Substitutions in a minibinder against a Catenibacterium single-stranded DNA-binding protein

The target is a single-stranded DNA-binding protein from Catenibacterium: MYNQVFLVGRLAQMPDYEIINNYRKDALIHIMVYRPFDEVKGCRDYDLVPIILWRGLAEMINDTCHVGSVIAVKGRLNDLEDKPDYQGYRVMSVRAESFEVLDEKLKELQKPLTM

The starting design is a minibinder of 94 residues: SSSRTKGYLKLLAEVFENFGISDQQAKMLDKVLEVFQRLMDEKGLDIGELLSVTMIFTEDSLFAEFVFKDEDGEEREVEIEVDANGEVISESIS

A model of the two together, with the target as the first chain:
Amino acid sequence: MYNQVFLVGRLAQMPDYEIINNYRKDALIHIMVYRPFDEVKGCRDYDLVPIILWRGLAEMINDTCHVGSVIAVKGRLNDLEDKPDYQGYRVMSVRAESFEVLDEKLKELQKPLTM
Amino acid sequence: SSSRTKGYLKLLAEVFENFGISDQQAKMLDKVLEVFQRLMDEKGLDIGELLSVTMIFTEDSLFAEFVFKDEDGEEREVEIEVDANGEVISESIS
Repeated sequence: MYNQVFLVGRLAQMPDYEIINNYRKDALIHIMVYRPFDEVKGCRDYDLVPIILWRGLAEMINDTCHVGSVIAVKGRLNDLEDKPDYQGYRVMSVRAESFEVLDEKLKELQKPLTM
Repeated sequence: SSSRTKGYLKLLAEVFENFGISDQQAKMLDKVLEVFQRLMDEKGLDIGELLSVTMIFTEDSLFAEFVFKDEDGEEREVEIEVDANGEVISESIS
């Protein structure tokens, strides 16, 4: 079974290196991914999706992004083996394989900048 | 209609190719983007602001969800699922 996820969303935090495990230099970010329009009223209209990053990818995000940057992420949906369950749910994340910053490309798609 | 939609879809396709996808995944992606463009054309809609994209590949399908504001600022959702043969399993726009 293939396990591949592609997300486009907004960076909610810069990389946090201290969260994931003690013997790897993986980092954590969250991205805001908007929920479908017909979700229940009164709930947030977005999910905060946890993304686990290799050290090299985290450094690239530090160099190229800020909170609110629009990024595309390709990764896999994994559980976090070393995290306790929350109320019977496994802690899941997207393990990032690659990402791309879309801010400048999206601006090029919009109408003239002076408008 | 849909000059911005074409641009957004071209960008997404380029990003996906840069991520490295199989020939089968590329075919499913192309079909999803084709269906998205058709739905937008049929409704006379264009993208004003792309809010999010979720794509999930399984062994024999691609599910895609697009959330965006149209050019009038209304929030819209498009959901499309295709199988590995290029058959549309489901499509909706709201």

The site centres on a target strand that runs through Gln4, Phe6 and Val8. The binder lays its first strand alongside, pairing with those residues through the backbones of Phe57, Met55 and Val53. Its first helix covers the target's sheet around Phe6, Lys74 and Glu100 and reaches the target helix bearing Leu106 and Leu109. The binder's sheet also meets target Val33, Tyr34 and Pro36.

Every structure and every verdict on binding here comes from computation, with no experiment behind it. Each mutant is made from, and compared with, the best design so far, which I call the template.

The first substitution, p.Gly48Asn, is predicted to be severely damaging. Gly48 sits in the binder's first strand with no steady contact to the target, yet the mutant cannot be placed on the target with confidence. Contacts do not explain this. The binder's own fold may need a backbone conformation or a tight space that suits glycine.

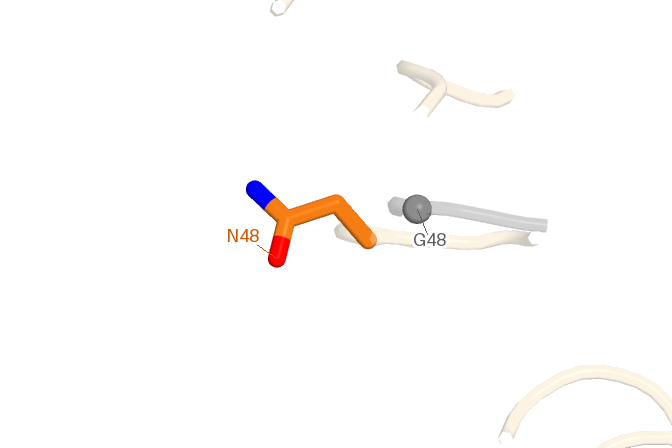
Close-up of p.Gly48Asn, with the old residue gray and the new one orange; target residues, blue in the close-ups, are too distant to be drawn here. Each close-up shows one of several predicted models, with close polar atoms joined by dashes; a bond that most other predictions lack is treated as absent in the text.

Further along that strand, p.Met55Ser gives a predicted loss. Serine keeps the backbone pairing with target Phe6 and adds a hydrogen bond to that residue's main chain. Elsewhere, however, binder Val15 leaves target Glu100, and binder Gly20 loses its hydrogen bond to target Lys74. Removing the long nonpolar side chain may change how the helix settles against the site.

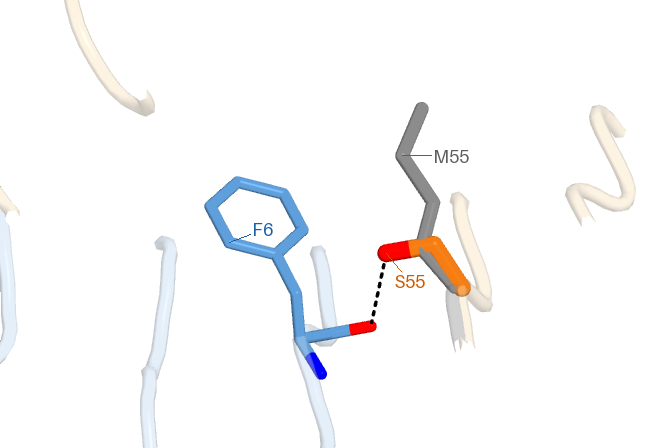
The p.Met55Ser substitution beside target Phe6.

In the first helix, p.Arg4Tyr is predicted to be tolerated, with no real change. Arginine rests against target Gln110, while tyrosine spreads across Leu109, Gln110 and Lys111. The broader contact brings no evident benefit, so the template keeps its arginine.

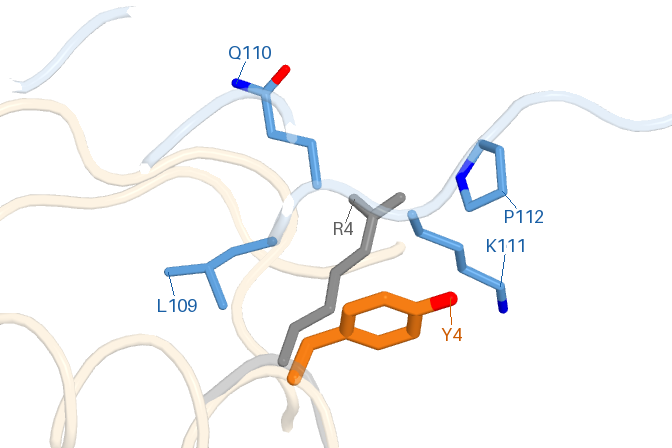
Binder p.Arg4Tyr with target Leu109, Gln110, Lys111 and Pro112.

The p.Met55Leu mutant is less likely to bind, by the model. Leucine preserves the backbone pairing with target Phe6 and also packs against it, so the contacts offer no reason for the loss. Nonpolar character alone seems insufficient here, and methionine's flexible, unbranched shape may matter.

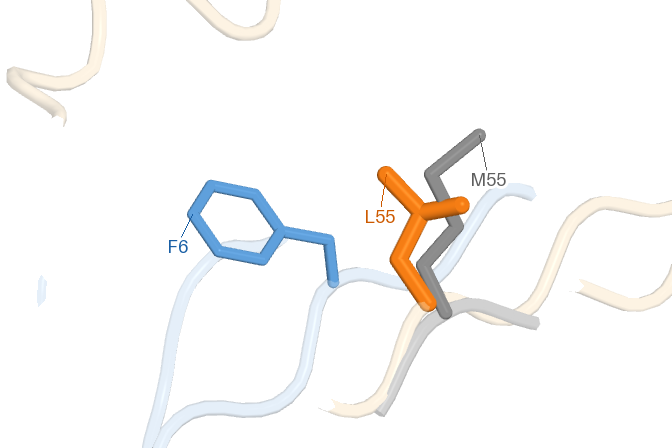
Target Phe6 and the binder substitution p.Met55Leu.

Back in the helix, p.Phe19Leu is predicted to be damaging. The phenylalanine lies across target Phe6, Ala72, Val73, Lys74, Ser98, Phe99 and Glu100, and its backbone hydrogen-bonds to Lys74. Leucine keeps most of this and adds a backbone hydrogen bond to Ser98, but no longer reaches Val73. Binder Val15 and Asn18 pick up contacts with target Leu102 and Glu100, respectively, while binder Leu51 loses its hydrogen bond to target Arg10. I suspect a smaller side chain fills this broad patch less well than a flat ring does.

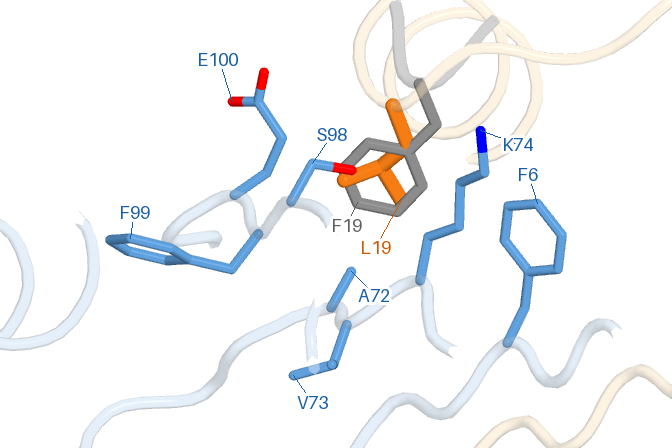
The p.Phe19Leu substitution among target Phe6, Ala72 to Lys74, and Ser98 to Glu100.

On the second strand, p.Glu65Asp is about neutral in the prediction. Glutamate lies against target Pro36, and the shorter aspartate, with the same charge, only grazes it. That contact appears to contribute little, and the substitution is not carried forward.

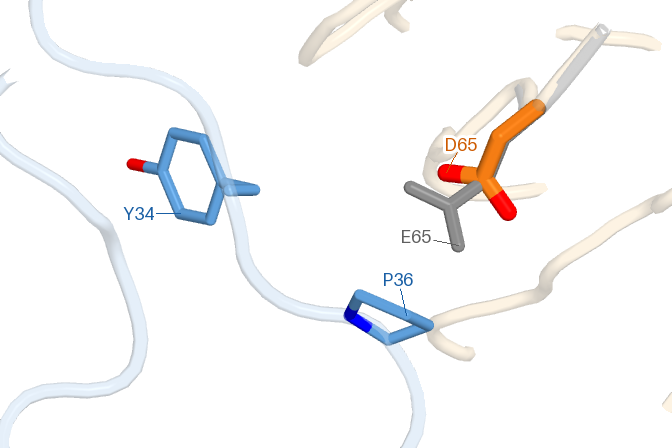
Binder p.Glu65Asp near target Tyr34 and Pro36.

A large predicted loss follows from p.Val53Leu. Valine sits in the paired strand, where it both hydrogen-bonds to the backbone of target Val8 and packs against that residue. With leucine, the model finds no reliable bound arrangement. Valine branches at its beta carbon, which favors strands, and the longer leucine may weaken that preference or crowd the pairing.

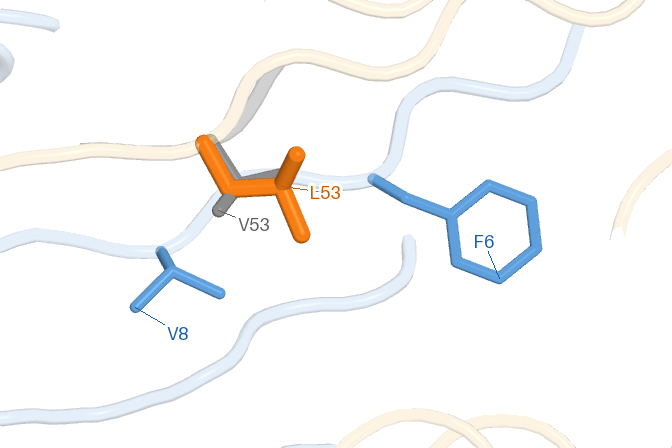
The p.Val53Leu substitution with target Phe6 and Val8.

With p.Phe19Ile, the design is far less likely to bind, by the model. The ring's extensive contact with the target sheet gives way to a complex too uncertain to interpret. Both aliphatic replacements fall short of phenylalanine, which suggests that the ring's shape matters. Isoleucine may fare worse than leucine because beta branching is also less comfortable in a helix.

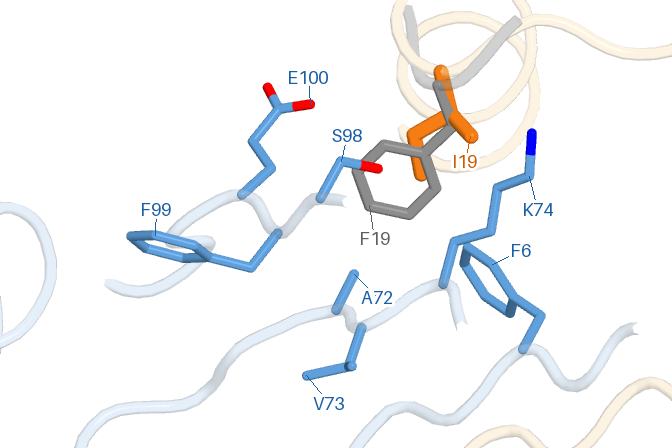
Binder p.Phe19Ile against target Phe6, Ala72 to Lys74, and Ser98 to Glu100.

One helical turn away, p.Val15Leu is predicted to be strongly damaging. Valine touches target Glu100 in the template, and the mutant has no trustworthy placement. A larger side chain may hold the helix away from the target's sheet.

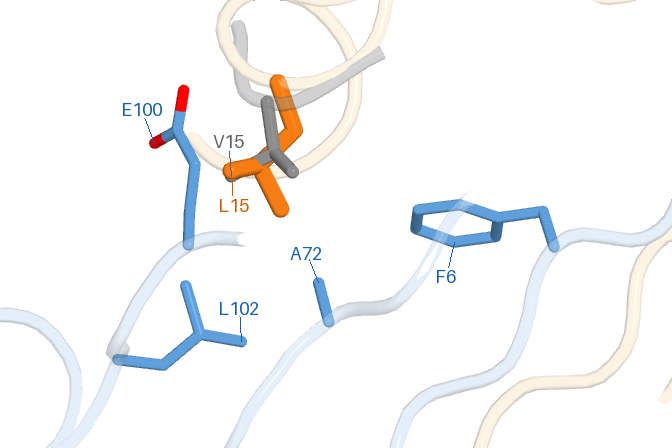
The p.Val15Leu substitution with target Phe6, Ala72, Glu100 and Leu102.

Shrinking the same residue, in p.Val15Ala, is also a large predicted loss. Again no convincing complex emerges, so the fate of the contact with target Glu100 cannot be read. Since larger and smaller residues both fail, I infer a close fit around valine, whether against the target or within the binder.

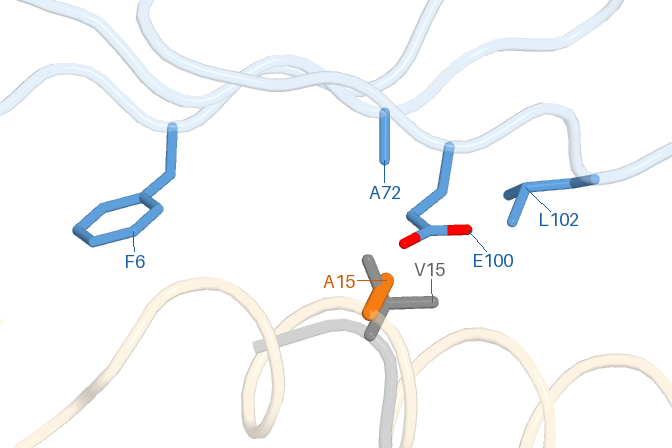
Target Phe6, Ala72, Glu100 and Leu102 around binder p.Val15Ala.

On the same helix, p.Asn18Arg is predicted to be advantageous. Asparagine makes no lasting contact with the target, whereas the long, positively charged arginine forms a salt bridge with target Glu100. It also comes near the like charge of target Lys105, and some packing disappears: binder Val15, Phe19 and Val67 part from target Glu100, Val73 and Tyr34, respectively. The salt bridge plausibly outweighs these costs. This mutant becomes the template.

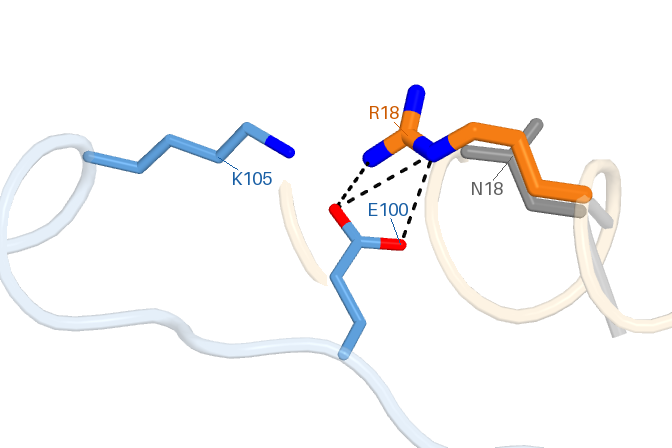
The p.Asn18Arg substitution with target Glu100 and Lys105.

Against this template, p.Met55Val brings a large predicted loss. Methionine here both pairs with target Phe6 and packs against it, while valine keeps only the pairing. Binder Leu12 and Val53 also lose touch with Phe6, and binder Phe57 loses its backbone bond to target Gln4. Binder Phe19 and Val67 regain target Val73 and Tyr34, but that does not compensate. Taken with serine and leucine, this suggests that a long, unbranched side chain best supports the packing around Phe6.

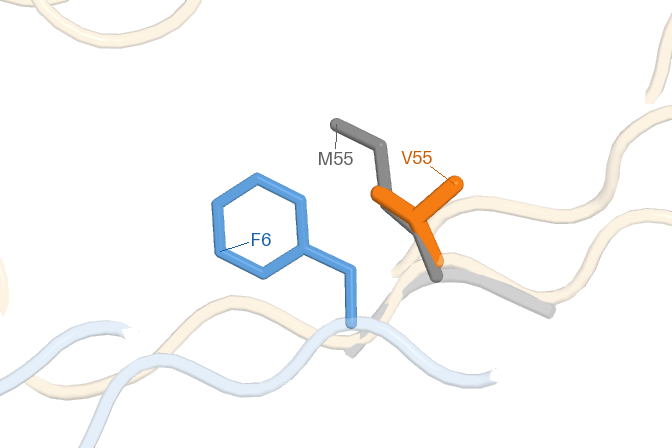
Binder p.Met55Val next to target Phe6.

On the third strand, p.Glu77Arg makes binding less likely, by the model. Both side chains lie against target Pro36, so the contacts leave the loss unexplained. The charge reversal might disturb the binder's own surface electrostatics. Glu77 stays.

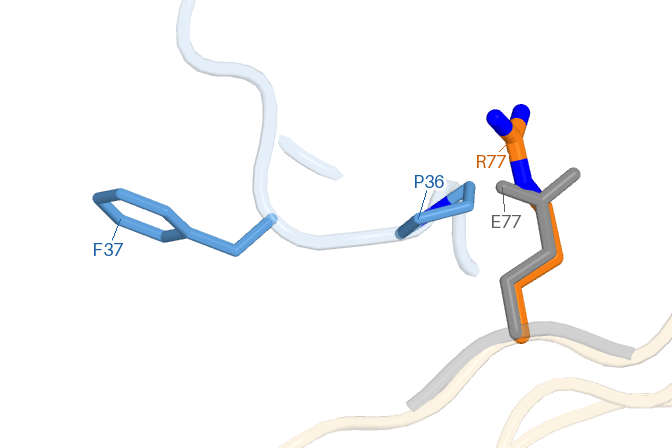
The p.Glu77Arg substitution beside target Pro36 and Phe37.

The same reversal on the second strand, p.Glu65Arg, yields a predicted gain. In this template the glutamate only brushes target Pro36, and arginine does no more. Binder Phe19 actually loses its backbone hydrogen bond to target Lys74, and binder Glu59 its contact with target Tyr2, so no new contact accounts for the gain. A longer-range charge effect would fit the neutral result with aspartate, though that is conjecture. Arg65 joins Arg18 in the template.

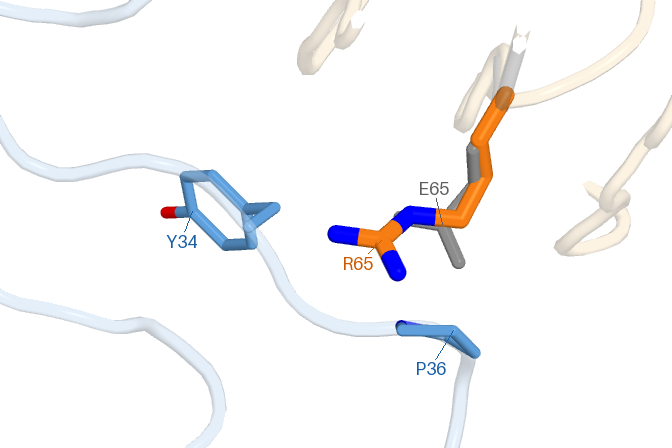
Binder p.Glu65Arg with target Tyr34 and Pro36.

In the first strand, p.Ser52Lys is predicted to be severely damaging. Serine tucks against target Val33 and Tyr34 and hydrogen-bonds to the backbone of Tyr34. The lysine mutant does not settle into any dependable complex. There is probably too little room for a long, charged side chain, which would also struggle to reproduce serine's short-reach hydrogen bond.

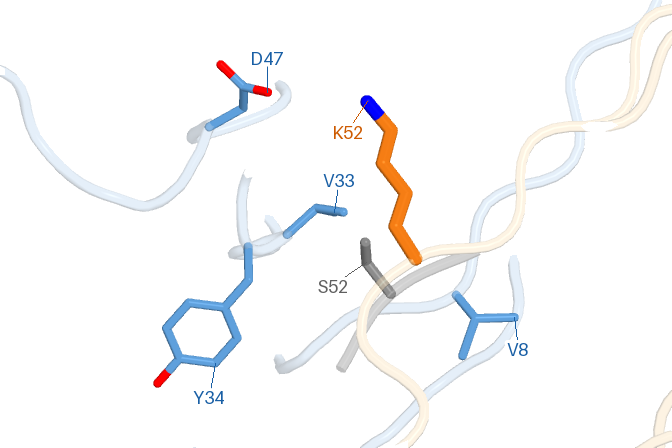
The p.Ser52Lys substitution among target Val8, Val33, Tyr34 and Asp47.

The helix mutant p.Phe16Leu is more likely to bind, by the model. Leucine contacts target Phe6 just as phenylalanine does, while binder Phe19 regains target Val73 and binder Thr58 now meets target Asn3. A smaller residue that remains nonpolar may let the helix and strand seat more closely. Leu16 is carried into the template.

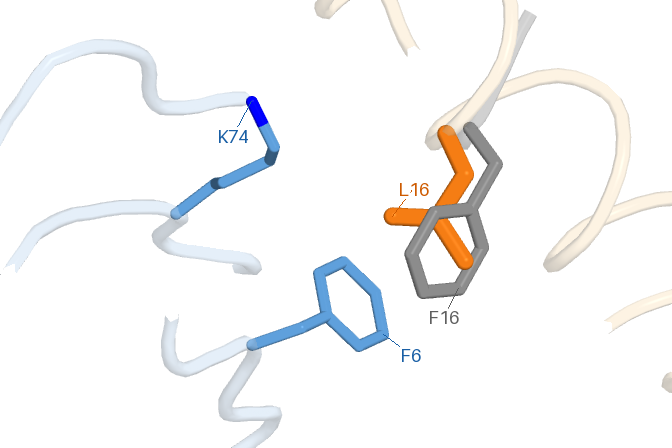
Binder p.Phe16Leu with target Phe6 and Lys74.

In the paired strand, p.Phe57Glu produces a predicted loss. The backbone bond to target Gln4 survives, and binder Arg65 gains contact with target Pro36, but binder Thr58 loses target Asn3. Glutamate is charged and favors strands less than phenylalanine does, so it may loosen this end of the strand. The template keeps Phe57.

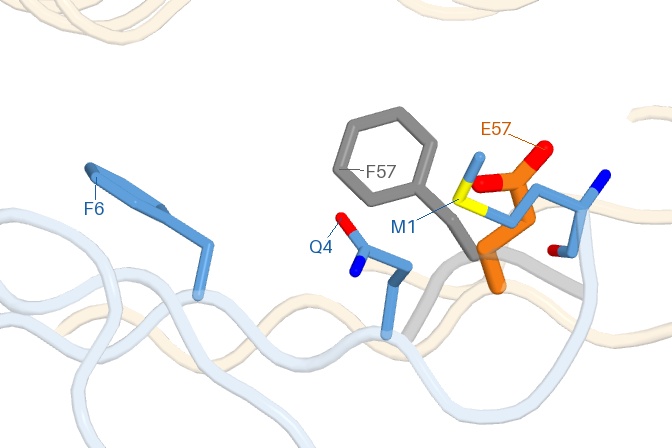
The p.Phe57Glu substitution near target Met1, Gln4 and Phe6.

The best design overall carries p.Phe16Leu, p.Asn18Arg and p.Glu65Arg. It shows a large predicted gain over the start, and its interface is modelled with confidence.

Its sequence is: SSSRTKGYLKLLAEVLERFGISDQQAKMLDKVLEVFQRLMDEKGLDIGELLSVTMIFTEDSLFARFVFKDEDGEEREVEIEVDANGEVISESIS

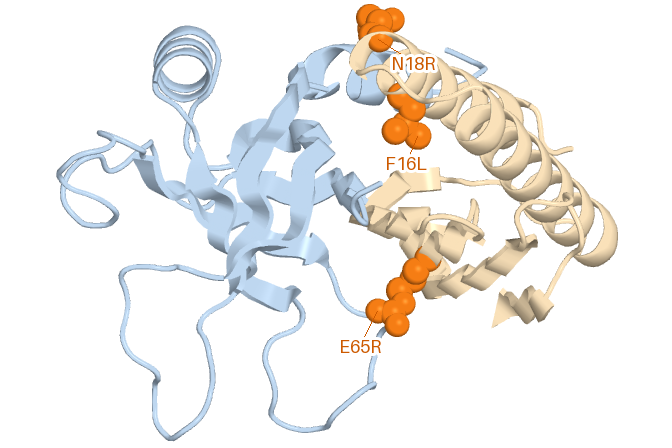
The whole final complex, with the target pale blue, the binder pale orange and the side chains that differ from the start shown as orange spheres.

For this target, the predictions favor a binder strand that pairs with target Gln4, Phe6 and Val8, together with a helix that closes a nonpolar cluster around Phe6. On the binder strand, they favor a small hydrogen-bonding serine at 52, a beta-branched valine at 53, a flexible methionine at 55 and phenylalanine over glutamate at 57, with glycine retained at 48. On the binder helix, they favor valine at 15, leucine over phenylalanine at 16, an aromatic ring at 19 to cover the target sheet, and an arginine at 18 that can reach target Glu100. Near target Pro36, the preferred charge depends on position, with arginine favored at binder 65 and glutamate at 77 for reasons the contacts do not reveal.

The changes to avoid, by the model, are lengthening the side chains at binder 52 or 53, resizing Val15, trading the Phe19 ring for an aliphatic group, and putting a short or branched residue at 55. Intact backbone pairing or an extra contact does not ensure a predicted gain, and around target Phe6 the shape of each side chain appears to matter as much as its nonpolar character.